# Shaping a minibinder for an Asticcacaulis lipoprotein

An exposed protein strand poses a double chemical problem: its backbone needs hydrogen-bond partners, while its oily side chains need shelter from water. This site on an Asticcacaulis lipoprotein combines such a strand with nearby loops. All structures here are computed, and each rise or fall in binding is a prediction, unconfirmed by measurement.

Target sequence: MTARILTAALLLGLAACASAPAPHASASDGARRWPLTEAETCDMIVQVAKQVGEGPFDADIKREGSRGIDCSAQLKAAGLAIFPASRMNAPNVQISVQDRGWVFHEPRFTDDTEAVIQMDFLCRGLCGHGEEVTIRLQDGGWKIVKRHQTWIS

Starting binder: NNLEEFIKALRENKDNVFEIYREYRDKIKKEFPGWQIHVTKDFLLIKKPDGSYLFVPLDGKPPIYLPKEKEEDVRELMRKHGLPPFQ

Structure prediction before any mutation:
């Protein structure tokens, strides 16, 4: 629902002021604007997490050069298991299945209907891997359309 | 040794580096306990238990030894490539 609104409205609204002849500027009243709010980012992350698998997931979505986005409320509301990735490095923590999980980086849009997300599966002892997923707005939701590995430990 | 075989296999199979690592992972971990390893399509990065590093480009350039004192350069490399920190 939220993701569906993001796609169609944002594209048309942003183009209105440029140099386009008779653009779809009148559609800007429903347009989603870049960048997304934190709540909108969390909604996208929840949709992606559901497609990735069981989790658990770090609720702190990583942003380059700034503090992350806290998606704990949205992940919990979706019934998704949460772990803090910081526990991976805590001394004297007994290793268990809950000492592994996915960490998301902030989505990077390649156009109004497509974004890429770096996802890292971390586990104590460096047995993880990283993936980049491409997501596309389809049928009112964000769908993973491509997944490729970027690193392994 | 298994490291030399592993590096050769990675360089000869750049389109399949992650599969190659999965084939070698147990051997490498057994022969070099305590080594921490990141594999990407472009390089192999190793942290040894003494805190030093080995950086192995997969484009044919020679491996680079980085002593413990170069940790910040390695951290920047990992940050640039989205790699998790070593433990």
């Amino acid at each position: 629902m939220t993701a569906r609104i993001l796609t169609a409205a944002l594209l048309l609204g942003l183009a209105a002021c440029a140099s386009a002849p008779a653009p779809h500027a009148s559609a800007s009243d429903g347009a989603r604007r870049w960048p997304l709010t934190e709540a909108e980012t969390c909604d996208m992350i929840v949709q992606v997490a559901k497609q990735v698998g069981e989790g658990p997931f770090d609720a702190d979505i990583k942003r380059e050069g700034s503090r992350g986005i806290d998606c704990s409320a949205q992940l919990k509301a979706a019934g998704l298991a949460i772990f803090p990735a910081s526990r991976m490095n805590a001394p004297n923590v007994q290793i268990s299945v809950q000492d592994r999980g996915w960490v998301f980086h902030e989505p990077r849009f390649t156009d109004d209907t497509e974004a890429v997300i770096q996802m890292d599966f971390l586990c104590r002892g460096l047995c993880g891997h990283g993936e980049e997923v491409t997501i596309r707005l389809q049928d009112g939701g964000w769908k993973i359309v491509k997944r490729h590995q970027t690193w392994i430990s | 040794n298994n490291l030399e075989e592993f590096i050769k296999a990675l360089r000869e199979n750049k389109d399949n580096v992650f599969e190659i690592y999965r084939e070698y992972r147990d051997k490498i971990k057994k022969e070099f306990p305590g080594w921490q390893i990141h594999v990407t399509k472009d390089f192999l990065l190793i942290k040894k238990p003494d805190g030093s590093y080995l950086f192995v480009p997969l484009d044919g350039k020679p491996p680079i030894y980085l002593p413990k004192e170069k940790e910040e350069d390695v951290r920047e490399l990992m940050r640039k490539h989205g790699l998790p920190p070593f433990q």

The 87-residue binder initially pairs its first strand with the target's terminal strand, around Ile152. Each trial makes replacements in the binder and is compared with the baseline, the best design so far.

## p.Arg22Gln, p.Gln36Thr and p.Ile37Val

What do shorter side chains in helix 2 and strand 1 do?

The design ranks about the same. Gln22 loses arginine's hydrogen bond to target Gln149, suggesting that bond is dispensable. Thr36 still meets target Leu126, and Val37 keeps the backbone bond to Ser153.

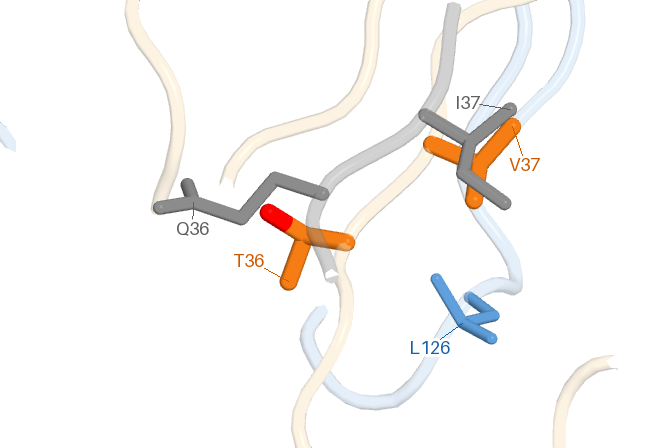
Replacements p.Ile37Val and p.Gln36Thr appear near Leu126, with old side chains gray, new ones orange and target residues blue. Here and below, any dashes link polar atoms that lie close in one sampled model; the text follows the consensus of the predictions, so the two can differ.

## p.Phe18Ile and p.Gln36Met

How do aliphatic residues fare in helix 2 and strand 1?

Computed binding goes down sharply, and no reliable complex emerges. Phe18 originally lies across target Gln149 through Ile152. Isoleucine may lack the broad face needed there, though Met36 could also contribute.

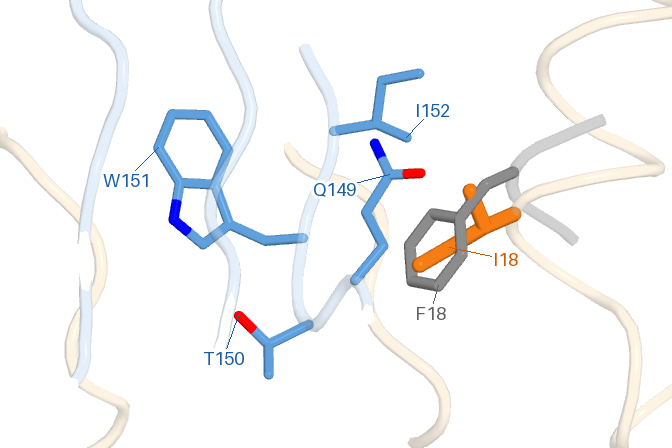
Replacement p.Phe18Ile is shown with target Gln149 through Ile152.

## p.Phe18Tyr, p.Tyr21Trp and p.Leu83Lys

What follows from larger aromatics in helix 2 and a charged tail?

The variant ranks far lower, with its placement uncertain. Bulkier rings might crowd the target strand, where Tyr21 covers Ile152 and Ser153. Lysine also removes the leucine resting on target Trp151, so the causes are entangled.

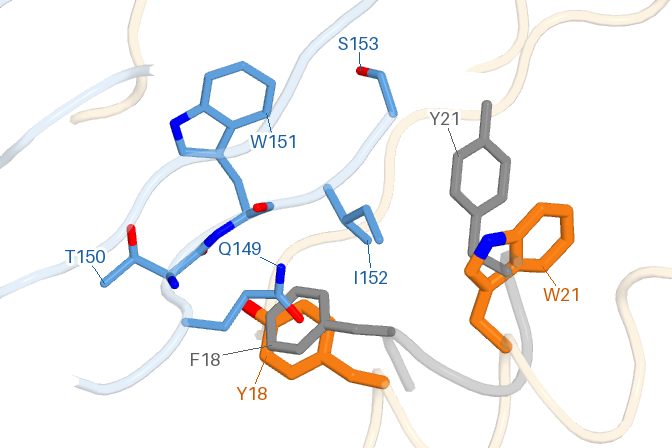
Replacements p.Phe18Tyr and p.Tyr21Trp appear beside target Gln149 through Ser153.

## p.His38Tyr and p.Val39Tyr

How does strand 1 respond to neighboring tyrosines?

Predicted binding is essentially unchanged. Tyr38 trades histidine's hydrogen bond to target Ser153 for packing against Trp151 and Ser153. Tyr39 preserves the backbone pairing with Ile152, while binder Tyr21 and Arg22 lose some packing, so gains may offset losses.

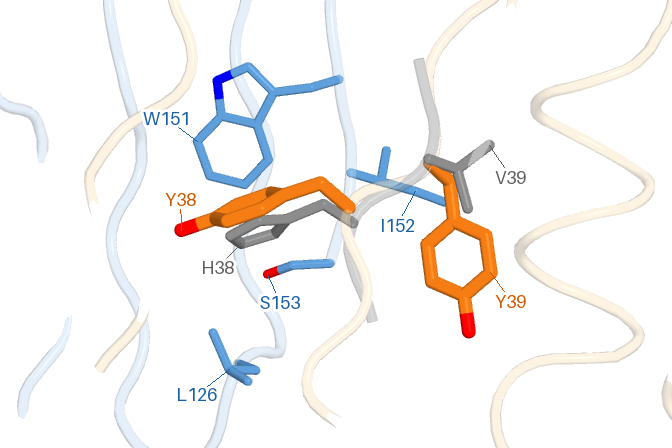
Replacements p.Val39Tyr and p.His38Tyr appear with target Leu126 and Trp151 through Ser153.

## p.Tyr21Leu, p.Val39Leu and p.Pro84Val

What happens with aliphatic swaps in helix 2, strand 1 and the tail?

They are predicted to weaken binding greatly, leaving no dependable pose. Tyr21 loses its ring, and Pro84, which nestles against target Leu122 and Trp151, loses its rigidity. Being hydrophobic is apparently not enough.

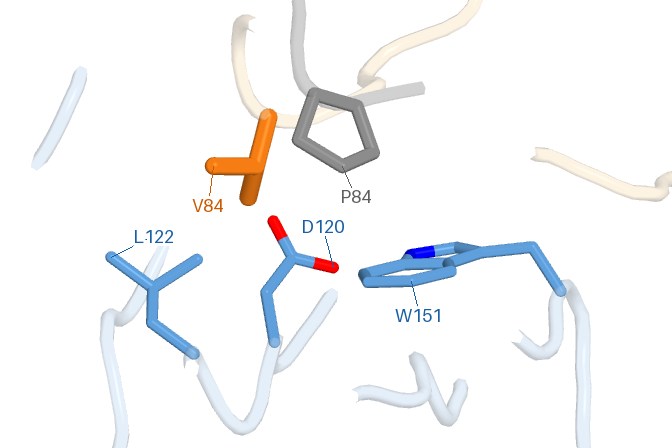
Replacement p.Pro84Val is drawn with target Asp120, Leu122 and Trp151.

## p.Phe18Asp, p.Arg22Lys and p.Val39Ile

What does an acid in helix 2 do alongside conservative swaps?

This trial ranks far lower and yields no trustworthy complex. All the original residues touch target Ile152. Aspartate is the likeliest problem, since it puts a small, charged group where a ring covered the strand.

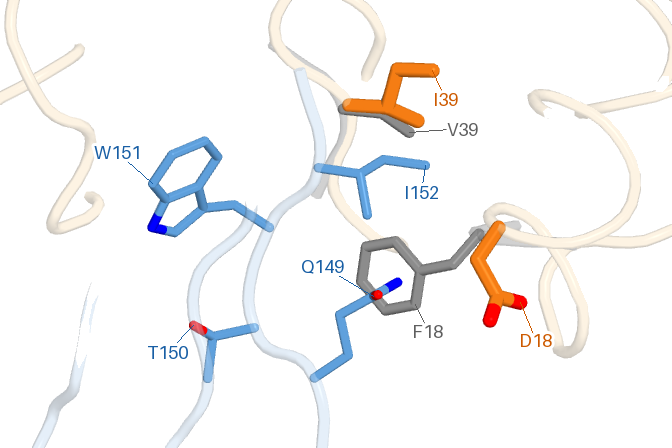
Replacements p.Phe18Asp and p.Val39Ile appear beside target Gln149 through Ile152.

## p.Phe18Arg, p.Leu83Phe and p.Pro84Ile

What if helix 2 gains arginine and the tail gains bulk?

Computed binding drops steeply, and the binder cannot be placed with confidence. Each original residue packs against target Trp151, so this combination plausibly disrupts its whole nonpolar covering.

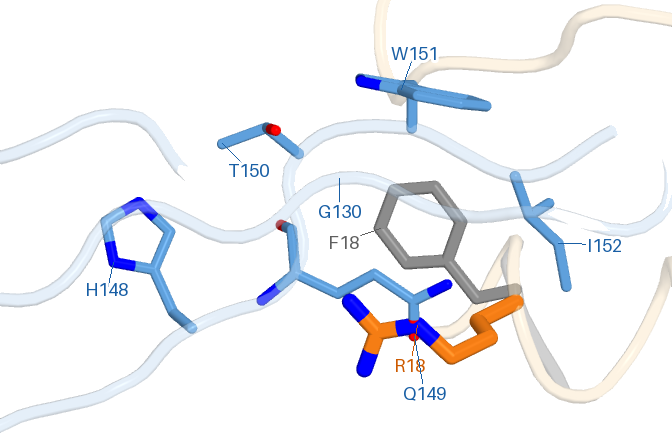
Replacement p.Phe18Arg, overlaid on the earlier pose, appears near target His148 through Ile152.

## p.Tyr24Phe, p.Ile46Val and p.Met78Leu

What comes of modest changes in helix 2, strand 2 and helix 3?

The design ranks higher and becomes the baseline, carrying all three replacements forward. None touches the target steadily, before or after. Better internal packing is possible, but the contacts offer no explanation.

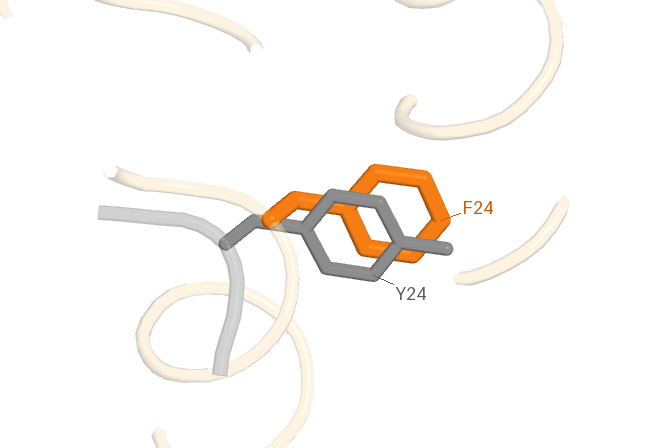
Replacement p.Tyr24Phe is shown with no target residue close enough to draw.

## p.Trp35Tyr, p.His38Lys and p.His81Asn

How do replacements in a loop, strand 1 and helix 3 combine?

They are predicted to strengthen binding, and all enter the baseline. Tyr35 grazes target Leu126, Lys38 gives up the Ser153 hydrogen bond, and Asn81 makes no steady contact.

The benefit may be indirect. Binder Lys29 now packs against Leu126 as Gln36 withdraws, and Gln87 hydrogen-bonds to the backbone of target Cys123 and Gly125.

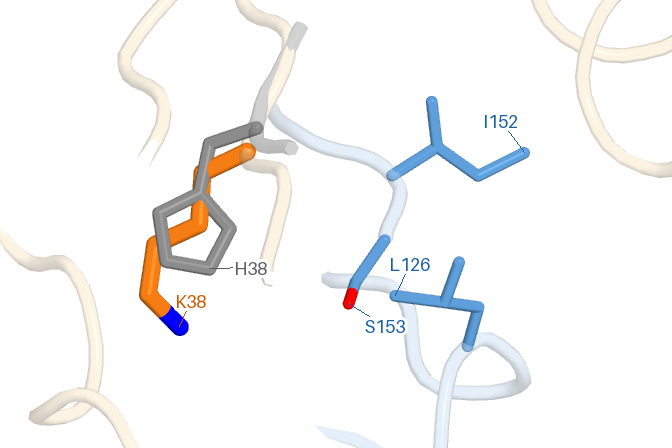
Replacement p.His38Lys appears with target Leu126, Ile152 and Ser153.

## p.Gln36Glu, p.Lys38Phe and p.Val46Ile

What happens when strand 1 turns more acidic and aromatic, and strand 2 regains isoleucine?

The variant ranks far lower. Glu36 packs on target Leu126 and Phe38 on Trp151, but binder Arg25 loses its hydrogen bond to the Ser153 backbone, and Lys29 leaves Leu126. These losses may contribute, as may reversing an earlier replacement away from the interface.

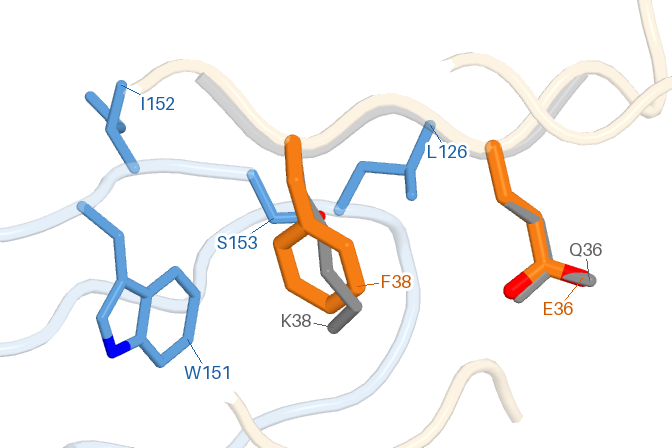
Replacements p.Lys38Phe and p.Gln36Glu appear with target Leu126 and Trp151 through Ser153.

## p.Lys38Tyr, p.Arg79Val and p.Pro84Asn

How do uncharged replacements in strand 1, helix 3 and the tail fare?

Computed binding falls a long way, with no credible pose. Valine cannot reproduce Arg79's salt bridge to target Glu64, and asparagine is a polar substitute for proline beside Leu122 and Trp151. Tyr38, tolerated earlier, seems less suspect.

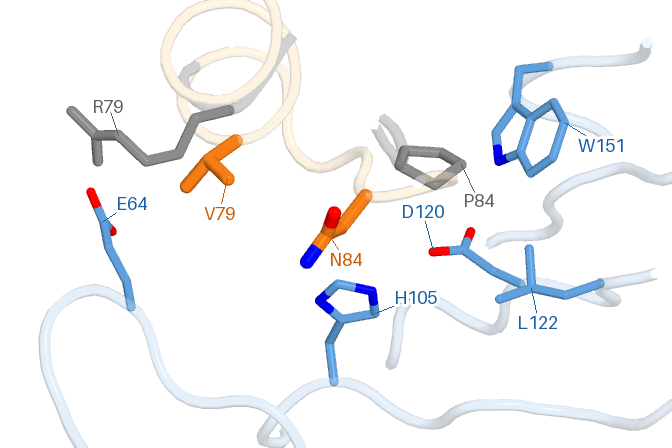
Replacements p.Pro84Asn and p.Arg79Val appear with target Glu64, Leu122 and Trp151.

## p.Phe18Gln, p.Tyr21Lys and p.Arg25Lys

What does a more polar face on helix 2 do?

It is predicted to weaken binding severely, and the complex becomes uncertain. Flexible polar chains replace both rings over target Ile152, probably leaving it poorly sheltered. The arginine reaching Leu126 and Ser153 changes too.

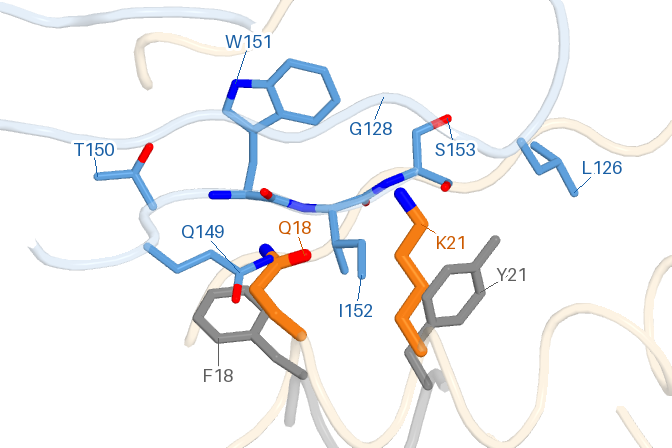
Replacements p.Phe18Gln and p.Tyr21Lys, overlaid on the earlier pose, appear near target Gln149 through Ser153.

## p.Arg25Lys, p.Arg79Tyr and p.Leu83Ile

What follows from exchanging arginines in helices 2 and 3 and reshaping the tail?

The design ranks far lower. Lys25 still bonds to the target backbone, and Ile83 still meets Trp151. Tyr79 packs on target Glu64 and bonds to the Gly65 backbone, but cannot pair charges. Losing that salt bridge and binder Gln87's hydrogen bonds may explain the decline.

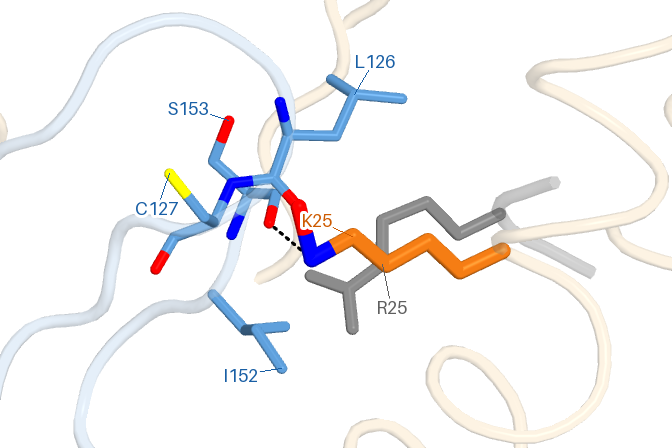
Replacement p.Arg25Lys appears with target Leu126, Cys127, Ile152 and Ser153.

## p.Arg22Gln, p.Ile37Gln and p.Leu83Gln

How does glutamine fare in helix 2, strand 1 and the tail?

Computed binding holds roughly level. Hydrogen bonds from positions 22, 25 and 37 disappear, while binder Tyr21 gains one to the target Ser153 backbone. Gln83 still packs on Trp151, suggesting this position need not be purely hydrophobic.

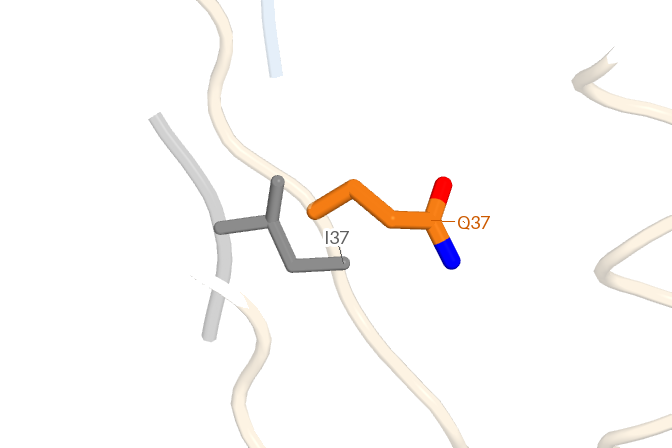
Replacement p.Ile37Gln is shown with no target residue near enough to include.

## p.Arg25Phe, p.Gly34Asp and p.Lys38Phe

What do rings in helix 2 and strand 1 do alongside an acidic loop?

The trial ranks lower. Phe25 retains packing against target Leu126, but its ring cannot replace arginine's hydrogen bond to Ser153. Phe38 meets Trp151 and Ser153, while binder Lys29 again leaves Leu126. Asp34 makes no steady contact, though losing glycine could strain its loop.

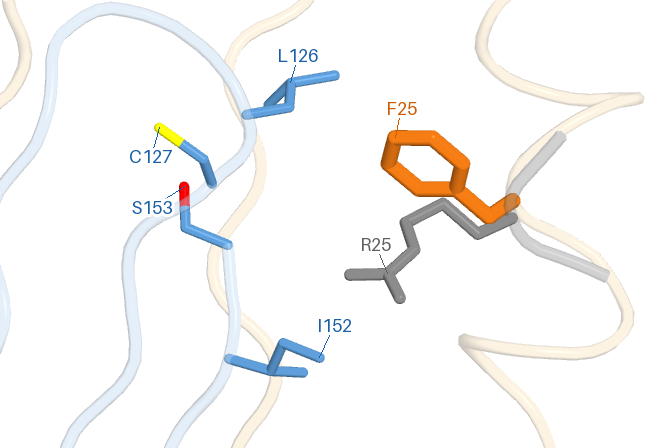
Replacement p.Arg25Phe appears with target Leu126, Cys127, Ile152 and Ser153.

## p.Phe6Leu and p.Tyr65Asp

What does removing rings from helix 1 and strand 4 do?

Computed binding goes up, and both replacements join the baseline. Neither binder position touches the target steadily in either design, so the contacts leave this gain unexplained.

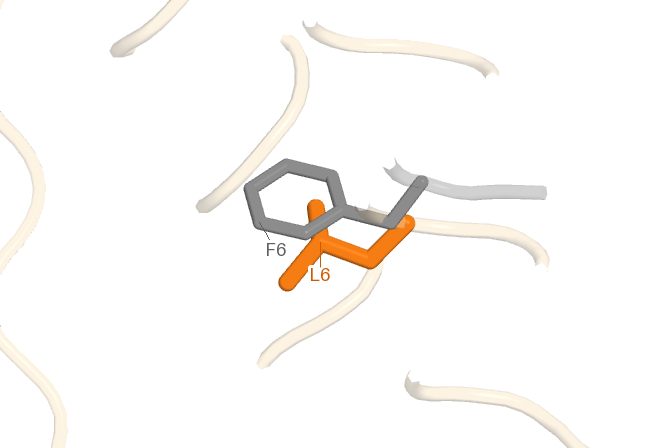
Replacement p.Phe6Leu is shown without any target residue in drawing range.

## p.Phe18Ala, p.Lys29Pro and p.Val39Ile

How do alanine and proline in helix 2 fare with isoleucine in strand 1?

Together they rank far lower. Ala18 only brushes target Gln149 and Ile152, and binder Arg22 loses its hold on both. Pro29 packs on Leu126 but lacks lysine's hydrogen bond to its backbone and may distort the helix. Ile39 keeps the strand pairing, pointing suspicion toward helix 2.

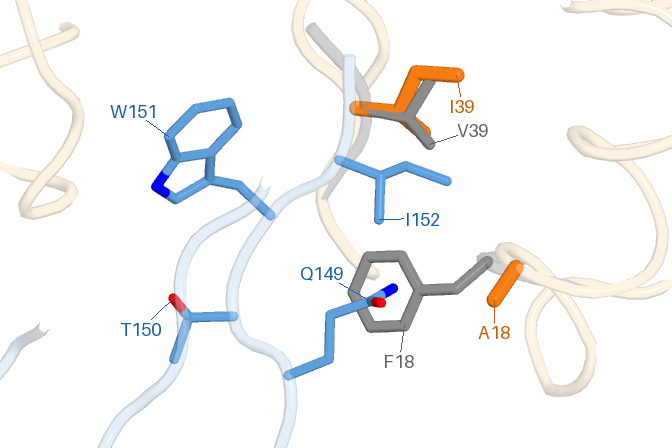
Replacements p.Phe18Ala and p.Val39Ile appear beside target Gln149 through Ile152.

## p.Arg22Met, p.Arg79Tyr and p.Pro84Met

What happens with methionines in helix 2 and the tail, plus tyrosine in helix 3?

The combination is predicted to weaken binding greatly. Met22 retains only packing on target Ile152, and Tyr79 forfeits the Glu64 salt bridge. Met84 leaves Leu122 and Trp151 for Lys62, His105 and Asp120. Binder Gln87 also loses its hydrogen bonds, consistent with a displaced tail.

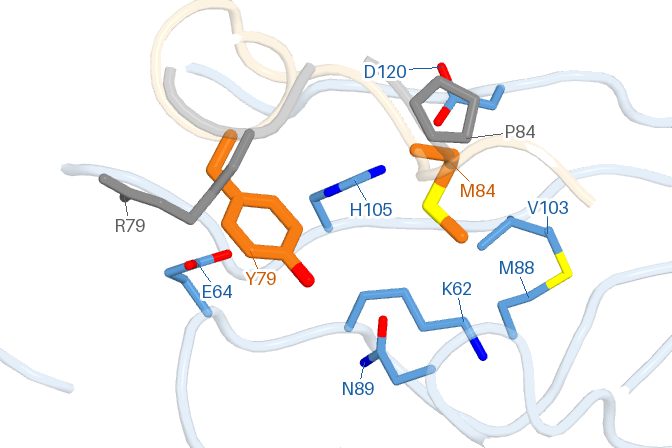
Replacements p.Pro84Met and p.Arg79Tyr appear with target Lys62, Glu64, His105 and Asp120.

## p.Ile37Trp and p.Val39Leu

What does extra bulk along strand 1 do?

The variant ranks lower. Both positions keep their backbone bonds to target Ser153 and Ile152, while binder Gln87 loses its bond to Gly125. The contacts explain little here, and size alone seems insufficient, since Tyr39 was tolerated.

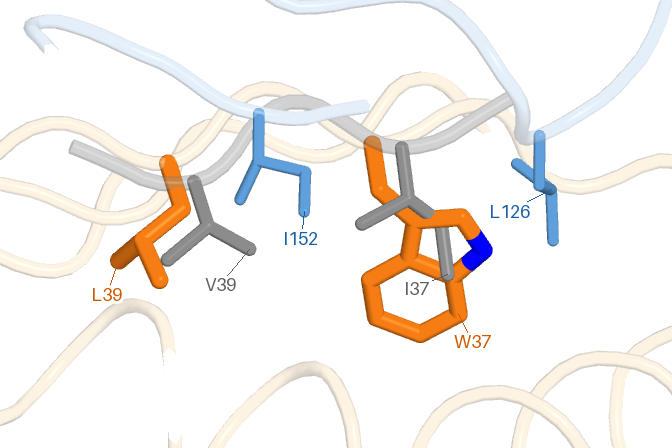
Replacements p.Val39Leu and p.Ile37Trp appear with target Leu126 and Ile152.

## The resulting design

The best design ranks far higher than the start and has a confidently predicted interface. It carries p.Phe6Leu, p.Tyr24Phe, p.Trp35Tyr, p.His38Lys, p.Ile46Val, p.Tyr65Asp, p.Met78Leu and p.His81Asn.

Final binder: NNLEELIKALRENKDNVFEIYREFRDKIKKEFPGYQIKVTKDFLLVKKPDGSYLFVPLDGKPPIDLPKEKEEDVRELLRKNGLPPFQ

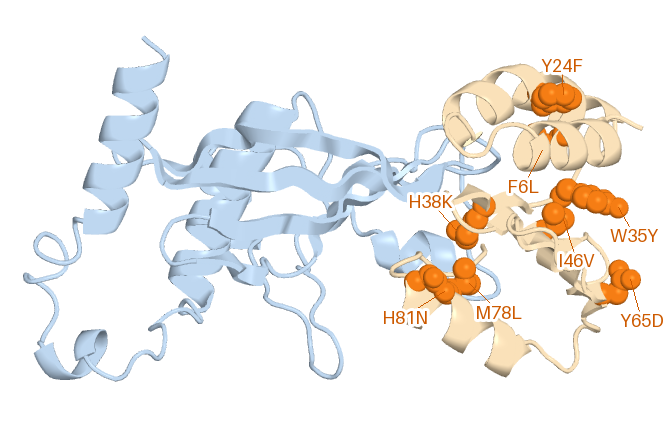
The final complex shows the target in pale blue, the binder in pale orange and changed side chains as orange spheres.

## What this target wants

The predictions favor backbone hydrogen bonds from binder positions 37 and 39 to target Ser153 and Ile152, with Phe18 and Tyr21 covering that strand. They also favor long, basic Arg25 and Lys29 reaching the target backbone around Leu126 and Ser153, and Arg79 pairing with Glu64. In the tail, compact Pro84 fits against target Leu122 and Trp151, while Gln87 bonds to the Cys123 and Gly125 backbone.

Positions 22 and 83 accept glutamine. The predictions discourage replacing Phe18, Tyr21, Arg79 or Pro84, or placing phenylalanine at 38, although every trial combines replacements and isolates none. Improvement comes from preserving the main contacts while adjusting residues at the interface's edge or away from it.